# Side-chain edits in a nanobody against a bacterial metallopeptidase

The target was a bacterial peptidase metallopeptidase domain-containing protein.

Target sequence: MSRKLLGLFISFAIAGLMQSSAFALDLRWQSNPILVCLPPNPNSTLMKQAFQEWQKVTKDKVTFNFLTADSCPNAKITVSYAPNKTKSLTSYSYRGNYFTKANIEMGLLTKEGNPAPKDVLLLLMEHEIGHAIGITGHTNTPKSVMQPTVKAGYTITNDSINEVYRLYK

Starting nanobody, numbered sequentially along the chain: QVQLVESGGGLVQAGGSLRLSCAASGSIFNFIKMGWYRQAPGKQRELVAAILSGDVIAYADSVKGRFTLSRDNAKNTVYLQMNSLKPEDTAVYYCNVRLNREYWGQGTQVTVSS

This is the structural model for those sequences.
Amino acid sequence: MSRKLLGLFISFAIAGLMQSSAFALDLRWQSNPILVCLPPNPNSTLMKQAFQEWQKVTKDKVTFNFLTADSCPNAKITVSYAPNKTKSLTSYSYRGNYFTKANIEMGLLTKEGNPAPKDVLLLLMEHEIGHAIGITGHTNTPKSVMQPTVKAGYTITNDSINEVYRLYK
Amino acid sequence: QVQLVESGGGLVQAGGSLRLSCAASGSIFNFIKMGWYRQAPGKQRELVAAILSGDVIAYADSVKGRFTLSRDNAKNTVYLQMNSLKPEDTAVYYCNVRLNREYWGQGTQVTVSS
């Protein structure tokens, strides 16, 4: 069946791809647990906590194993820290509908150029992990960590959790 | 609305490099996705690389490590640096930007000879 629904935006009733992401493809990791390589760095404790929050709120729909090392050739997700950057970057490769590798570079500065407080940095880490597990866009949902800009007090909201459930059926 | 103009395609030997450029007219500030697709003869069009609205960069596995997607916001231009080219990379490459709808360039031919 063709996925070109006559070029119309139709709400949830369309058979086929939903308008929930920028891609025509829905991407996920093929299996759990997803192996994560964390560098030996003070920020890796917080980063591990950020991954574990996604595992917790999704009730183990995604799960992670961690290695702490400078290099992990078999890891699926790698992390690096950029202490002089205000912006983070998630990049990945895929084959078919599955991720093959992802890298998360965490910027450690606020937009104002100051070191990010740990509570804000945790949320920024959760934001990038959301991208690395398949949430390819941003939301307008109030106080969601998947908004374009994240502030203290934000959280992983139900729409983001439901997107993970949709991708990881 | 938005017009996309590609350049930089051509014929290159295996192992060579090319840099594709896509200049956009009109505002793409609120893009959902922008990047490159390719279509080889007899194959379906496939996503090669894209920048998503979260500053996330996605690559097809077959090009990761060889191709680098980048942008210049001041010039409203997206680039695809293609290194270590293989005959399998031979295709028409299409610039794509998604806003409220999909916008496509006319395509630029890349041919990689053995």

All structures and binding outcomes were computed with a model, and none was measured.

## 1. N100→L

Against the target, the N100→L candidate was predicted to perform far worse than the baseline, the starting nanobody. Binder N100, in CDR3, had no stable contact with the target, and with leucine the complex could not be modelled reliably. The contacts did not explain the loss, and the edit was dropped.

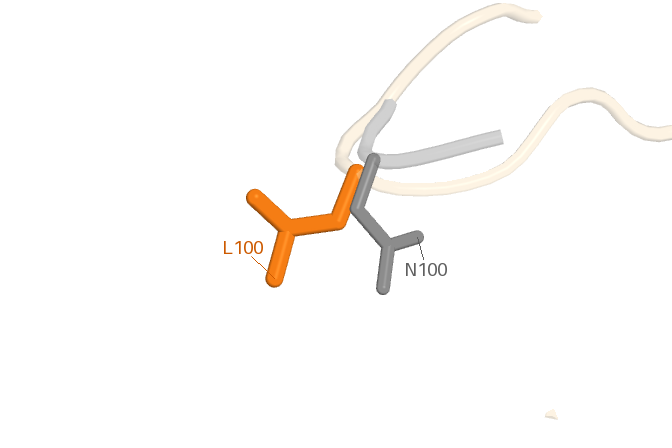
N100→L laid onto the baseline pose, with the old side chain gray and the new one orange; target residues, blue in the close-ups, are too distant to appear here. These views use one predicted model apiece and draw its polar contacts as dashes; the text goes by what most predictions agree on, which may be fewer bonds.

## 2. L52→K

With L52→K, the predicted affinity of the binder fell. Binder L52, in CDR2, had rested against target loop residue T136. Lysine kept that contact and added a hydrogen bond to T136, but the pose shifted and binder L47 lost its backbone hydrogen bond to target Y94. The new bond perhaps failed to repay that loss and the cost of drawing a charge out of water. The baseline stood.

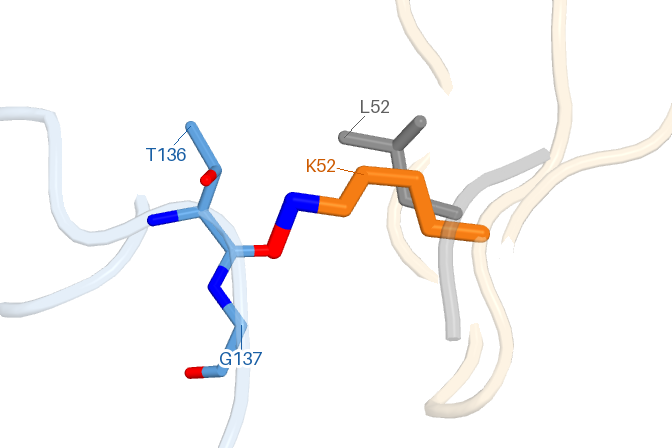
L52→K beside target T136 and G137, with the old binder laid onto the new pose.

## 3. V56→T

In simulations, the V56→T candidate was predicted to bind far less favorably than the baseline. Binder V56, in CDR2, had nestled against target strand residues T90 and Y92 and helix residue H131. With threonine, no dependable binding arrangement emerged. Threonine has nearly the shape of valine but trades a methyl for a hydroxyl, so the result suggested that this site favors a nonpolar group. Valine stayed.

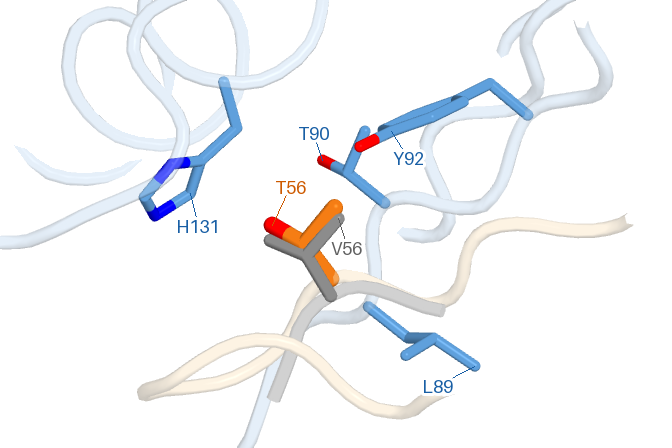
V56→T among target L89, T90, Y92 and H131.

## 4. V56→G

The V56→G candidate was predicted to perform far worse than the baseline. Glycine removed the side chain that had met target T90, Y92 and H131, and the binder's placement became uncertain. It also makes the backbone more flexible. Together, the threonine and glycine results suggested that position 56 needs hydrophobic bulk, and valine was again retained.

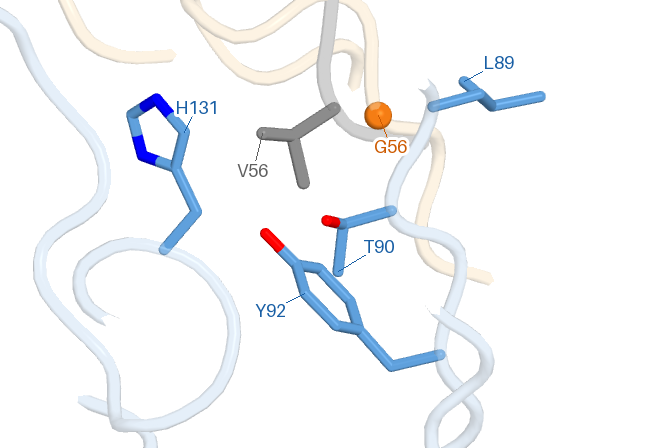
V56→G with target L89, T90, Y92 and H131.

## 5. L52→T/I57→T/Y59→F

With L52→T/I57→T/Y59→F, predicted affinity fell sharply. In the baseline's CDR2, L52 touched target T136, and I57 lay against target L89. The backbone of binder I57 hydrogen-bonded to those of target T90 and Y92, and that of binder Y59 to target Y92 and Y94, as neighboring strands do in a β-sheet.

The candidate gave no trustworthy pose. The two threonines may have weakened the hydrophobic contacts beside this pairing, but their effects could not be separated from removing the tyrosine hydroxyl. All three edits were discarded.

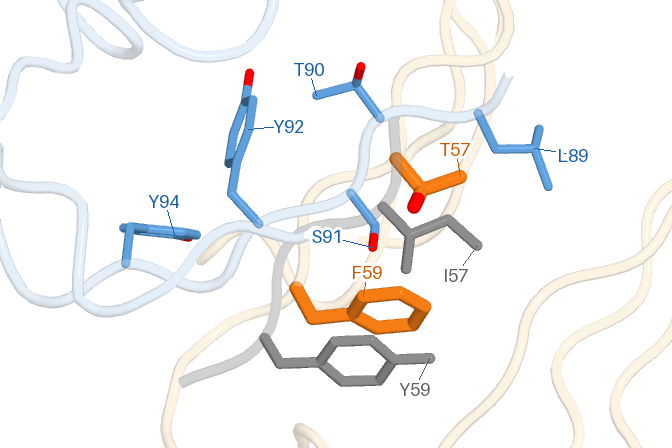
I57→T and Y59→F along target L89, T90, S91, Y92 and Y94.

## 6. D55→F

The D55→F candidate was computed to bind less favorably than the baseline. Binder D55, in CDR2, had only grazed target K87, L89 and T90. Phenylalanine brushed the same residues and target S88 without settling against any. The edit probably left a hydrophobic ring poorly buried while removing a negative charge near a lysine. It was not kept.

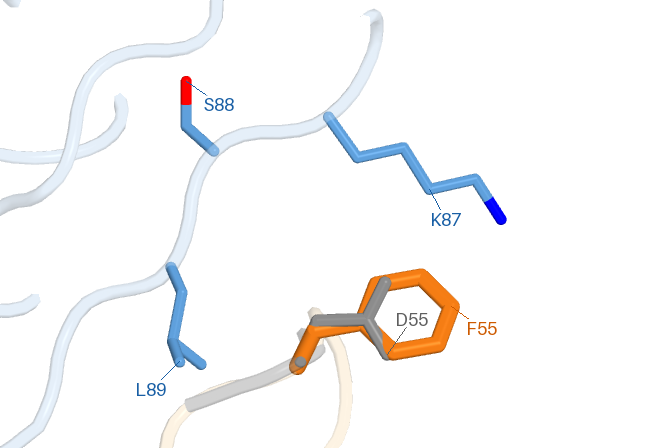
D55→F near target K87, S88 and L89.

## 7. G54→A/A58→K/N100→G

Against the target, G54→A/A58→K/N100→G was predicted to perform far worse than the baseline. In CDR2, G54 had lightly touched target H131 and H138, and A58 had sat against target Y92. Binder N100 had no lasting contact. The candidate could not be positioned with confidence. A lysine may be ill suited to the aromatic surface facing position 58, though either glycine exchange could also have disturbed a loop. The baseline was unchanged.

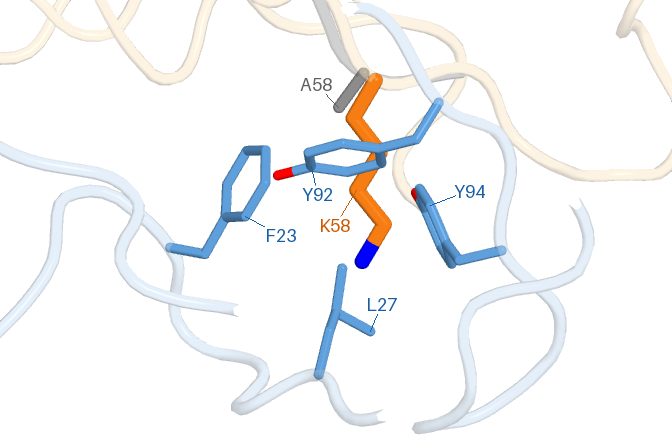
A58→K laid onto the baseline pose near target F23, L27, Y92 and Y94.

## 8. L52→I

With L52→I, predicted affinity rose. Isoleucine lay against target T136 just as leucine had, but the pose shifted and binder D55 gained hydrogen bonds to target H127 and H138. Isoleucine is similarly hydrophobic and branches closer to the backbone, so the benefit plausibly came from reseating CDR2. This candidate became the baseline.

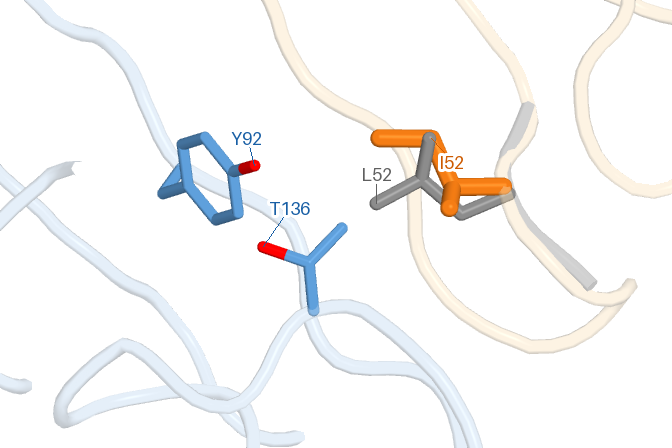
L52→I beside target Y92 and T136, with the old binder laid onto the new pose.

## 9. I52→L/I57→L/A58→L

In simulations, I52→L/I57→L/A58→L was predicted to bind more favorably than the baseline. The restored binder L52 touched target L25 as well as T136. Binder L57 preserved the backbone pairing with target T90 and Y92 and the contact with L89, and added S91. Where binder A58 had reached only target Y92, leucine reached L27, Y92 and Y94.

The pose shifted, and binder V56 gained contact with target T90. Binder D55 lost its backbone bond to target T90 and its hydrogen bond to H127, but also escaped the like charge of target E128. Fuller hydrophobic packing and reduced repulsion were both plausible contributors, although no edit was isolated. All three were carried forward.

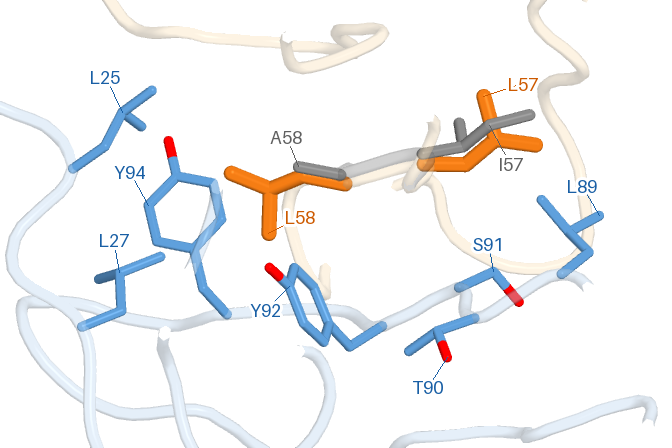
I57→L and A58→L against target L25, L27, L89, S91, Y92 and Y94.

## 10. K33→W/L58→Y/E102→T

The K33→W/L58→Y/E102→T candidate was predicted to perform far worse than the baseline. It adopted a different pose. Binder K33, in CDR1, had leaned on target L25, whereas tryptophan only skimmed target L89 and H138. Binder Y58 met target L89 in place of L27, Y92 and Y94. In CDR3, E102 had lacked a stable contact, while threonine hydrogen-bonded to target T136, including its backbone.

The bulky rings may not have fitted the earlier arrangement, and the new bonds apparently did not compensate. None of the edits was kept.

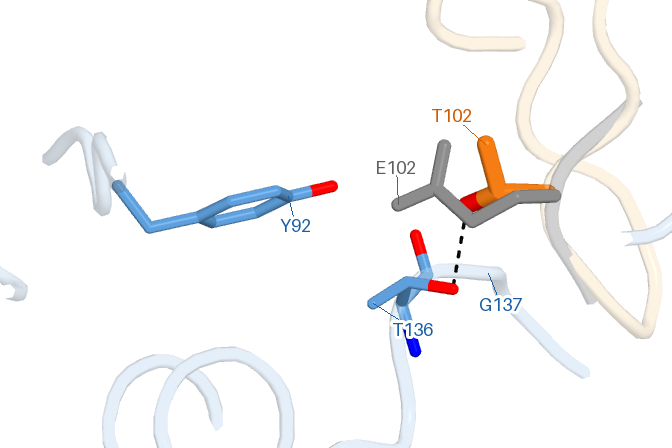
E102→T near target Y92, T136 and G137, with the old binder laid onto the new pose.

## 11. K33→T/L57→M/Y59→P/E102→D

With K33→T/L57→M/Y59→P/E102→D, predicted affinity dropped steeply. Binder K33 had touched target L25, binder L57 and Y59 had paired with the target strand, and E102 had made no persistent contact. No reliable complex emerged. Proline was a natural suspect, since it lacks the amide hydrogen used in strand pairing and restricts the backbone, but the other three edits could have contributed. The baseline stood.

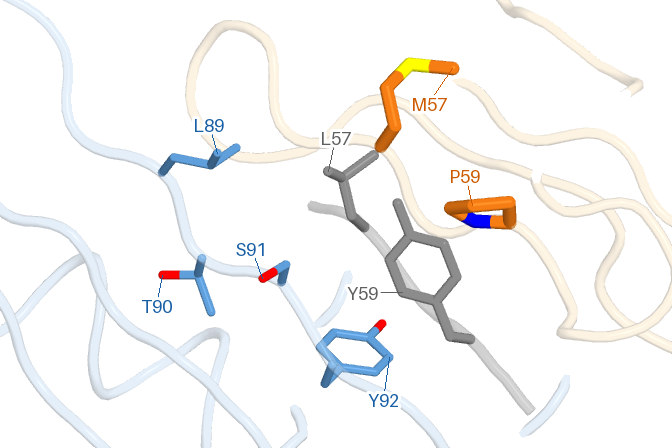
L57→M and Y59→P along target L89, T90, S91 and Y92.

## 12. F29→D/K33→R/G54→E/N100→S

The F29→D/K33→R/G54→E/N100→S candidate was computed to bind more favorably than the baseline. Binder G54 had formed a backbone hydrogen bond with target T136, and glutamate instead made a salt bridge to target loop residue K87. Binder R33 kept the contact with target L25. Positions 29, in CDR1, and 100 had no stable contact before or after.

As the pose shifted, binder L52 gained contact with target Y92, binder L58 reached target S93, and binder D55 recovered its backbone bond to target T90. The charge pair and more extensive strand contact offered a reasonable explanation, but credit belonged to the four edits together. They formed the new baseline.

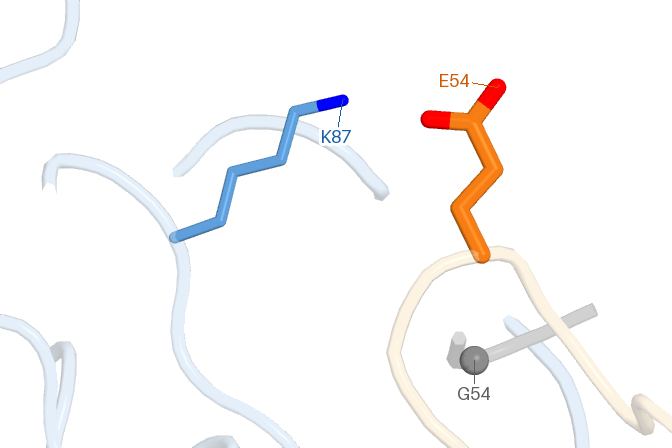
G54→E beside target K87, with the old binder laid onto the new pose.

## 13. S53→D/L57→I/L58→W/Y59→W

Against the target, S53→D/L57→I/L58→W/Y59→W was predicted to perform far worse than the baseline. Binder S53, in CDR2, had sat in slight contact with target H131, T136 and H138. Binder L57 and Y59 had flanked L58, which lay against target L27, Y92, S93 and Y94. The candidate's pose was unresolved. Isoleucine had been tolerated at 57 earlier, so crowding by the tryptophans or the new charge at 53 seemed likelier causes. The edits were discarded.

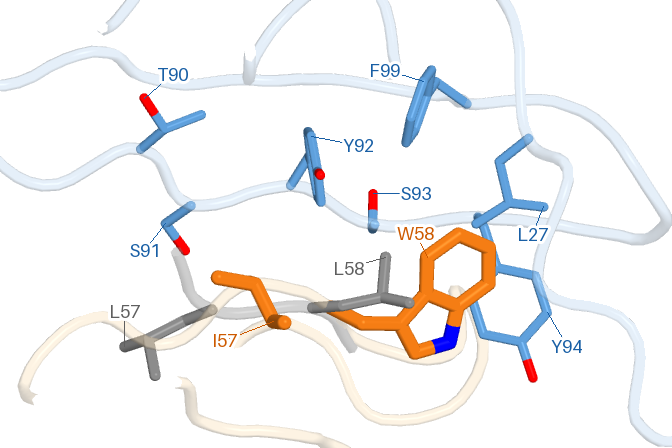
L58→W and L57→I laid onto the baseline pose near target L27, T90 through Y94, and F99.

## 14. L52→I/S53→P/D55→N/L58→R

With L52→I/S53→P/D55→N/L58→R, predicted affinity fell greatly. Binder L52 had touched target Y92 and T136, S53 had lain near the target histidines, and D55 had contacted target S88 and bonded to the T90 backbone. The modelling found no convincing pose. Arginine at 58 would put a charge on a largely hydrophobic patch, and proline could distort CDR2, but neither was tested alone. The earlier benefit of isoleucine at 52 offered no guarantee in this setting. The baseline remained.

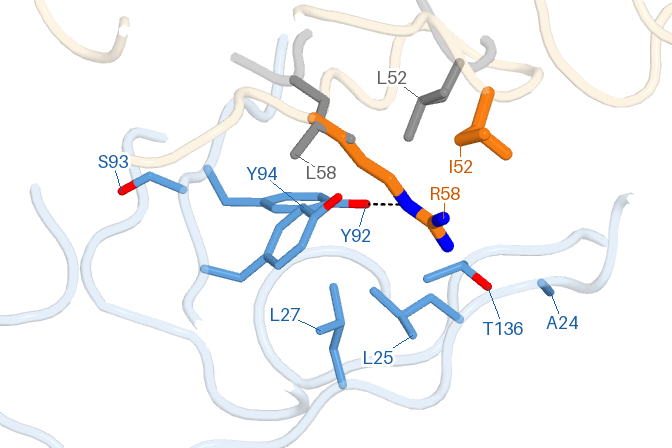
L58→R and L52→I near target L25, L27, Y92, Y94 and T136.

## 15. S53→Y

In simulations, S53→Y was predicted to bind far less favorably than the baseline. Where binder S53 had only brushed target H131, T136 and H138, tyrosine pressed against T136, G137 and H138. Elsewhere, three binder contacts disappeared: R33 with target L25, L52 with target Y92, and L58 with target S93. The ring may have acted as a wedge, gaining local contact at its neighbors' expense. Serine was retained.

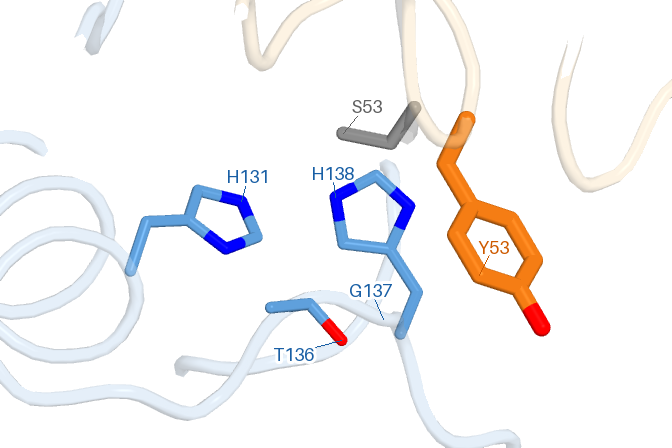
S53→Y among target H131, T136, G137 and H138.

## What the predictions favored

The best design was candidate 12, which differed from the start by F29→D/K33→R/G54→E/I57→L/A58→L/N100→S. It was predicted to bind far better than the starting nanobody, with a confidently modelled interface.

Final sequence: QVQLVESGGGLVQAGGSLRLSCAASGSIDNFIRMGWYRQAPGKQRELVAAILSEDVLLYADSVKGRFTLSRDNAKNTVYLQMNSLKPEDTAVYYCNVRLSREYWGQGTQVTVSS

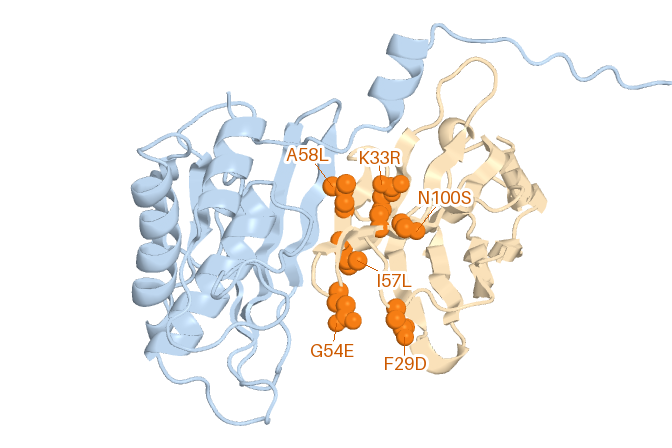
The final complex, with the target pale blue, the binder pale orange and side chains that differ from the start as orange spheres.

The predictions favored a binder whose CDR2 paired with the target strand, through backbone bonds from positions 55, 57 and 59 to target T90, Y92 and Y94. Aliphatic side chains suited this stretch: leucine or isoleucine at 52 against target T136, valine at 56 against target Y92 and H131, leucine at 57 against target L89 and S91, and leucine at 58 against target L27, Y92 and Y94. Around them, the favored design kept a small serine at 53, aspartate at 55, and glutamate at 54 opposite target K87.

Unedited framework residues completed the modelled interface. Binder D61 formed a salt bridge with target R95 and hydrogen bonds with target S93, Y94 and T100. Binder L47 and A60 met target Y94, while binder Y37, R45 and W104 gathered around target F23.

As single edits, the predictions disfavored threonine or glycine at 56, lysine at 52, aromatic rings at 53 or 55, and leucine at 100. Charged or aromatic residues at 58 and prolines in CDR2 appeared only in losing combinations, so the case against them was less direct. Overall, the predictions favored preserving the strand pairing and its hydrophobic packing over adding contacts that displaced them.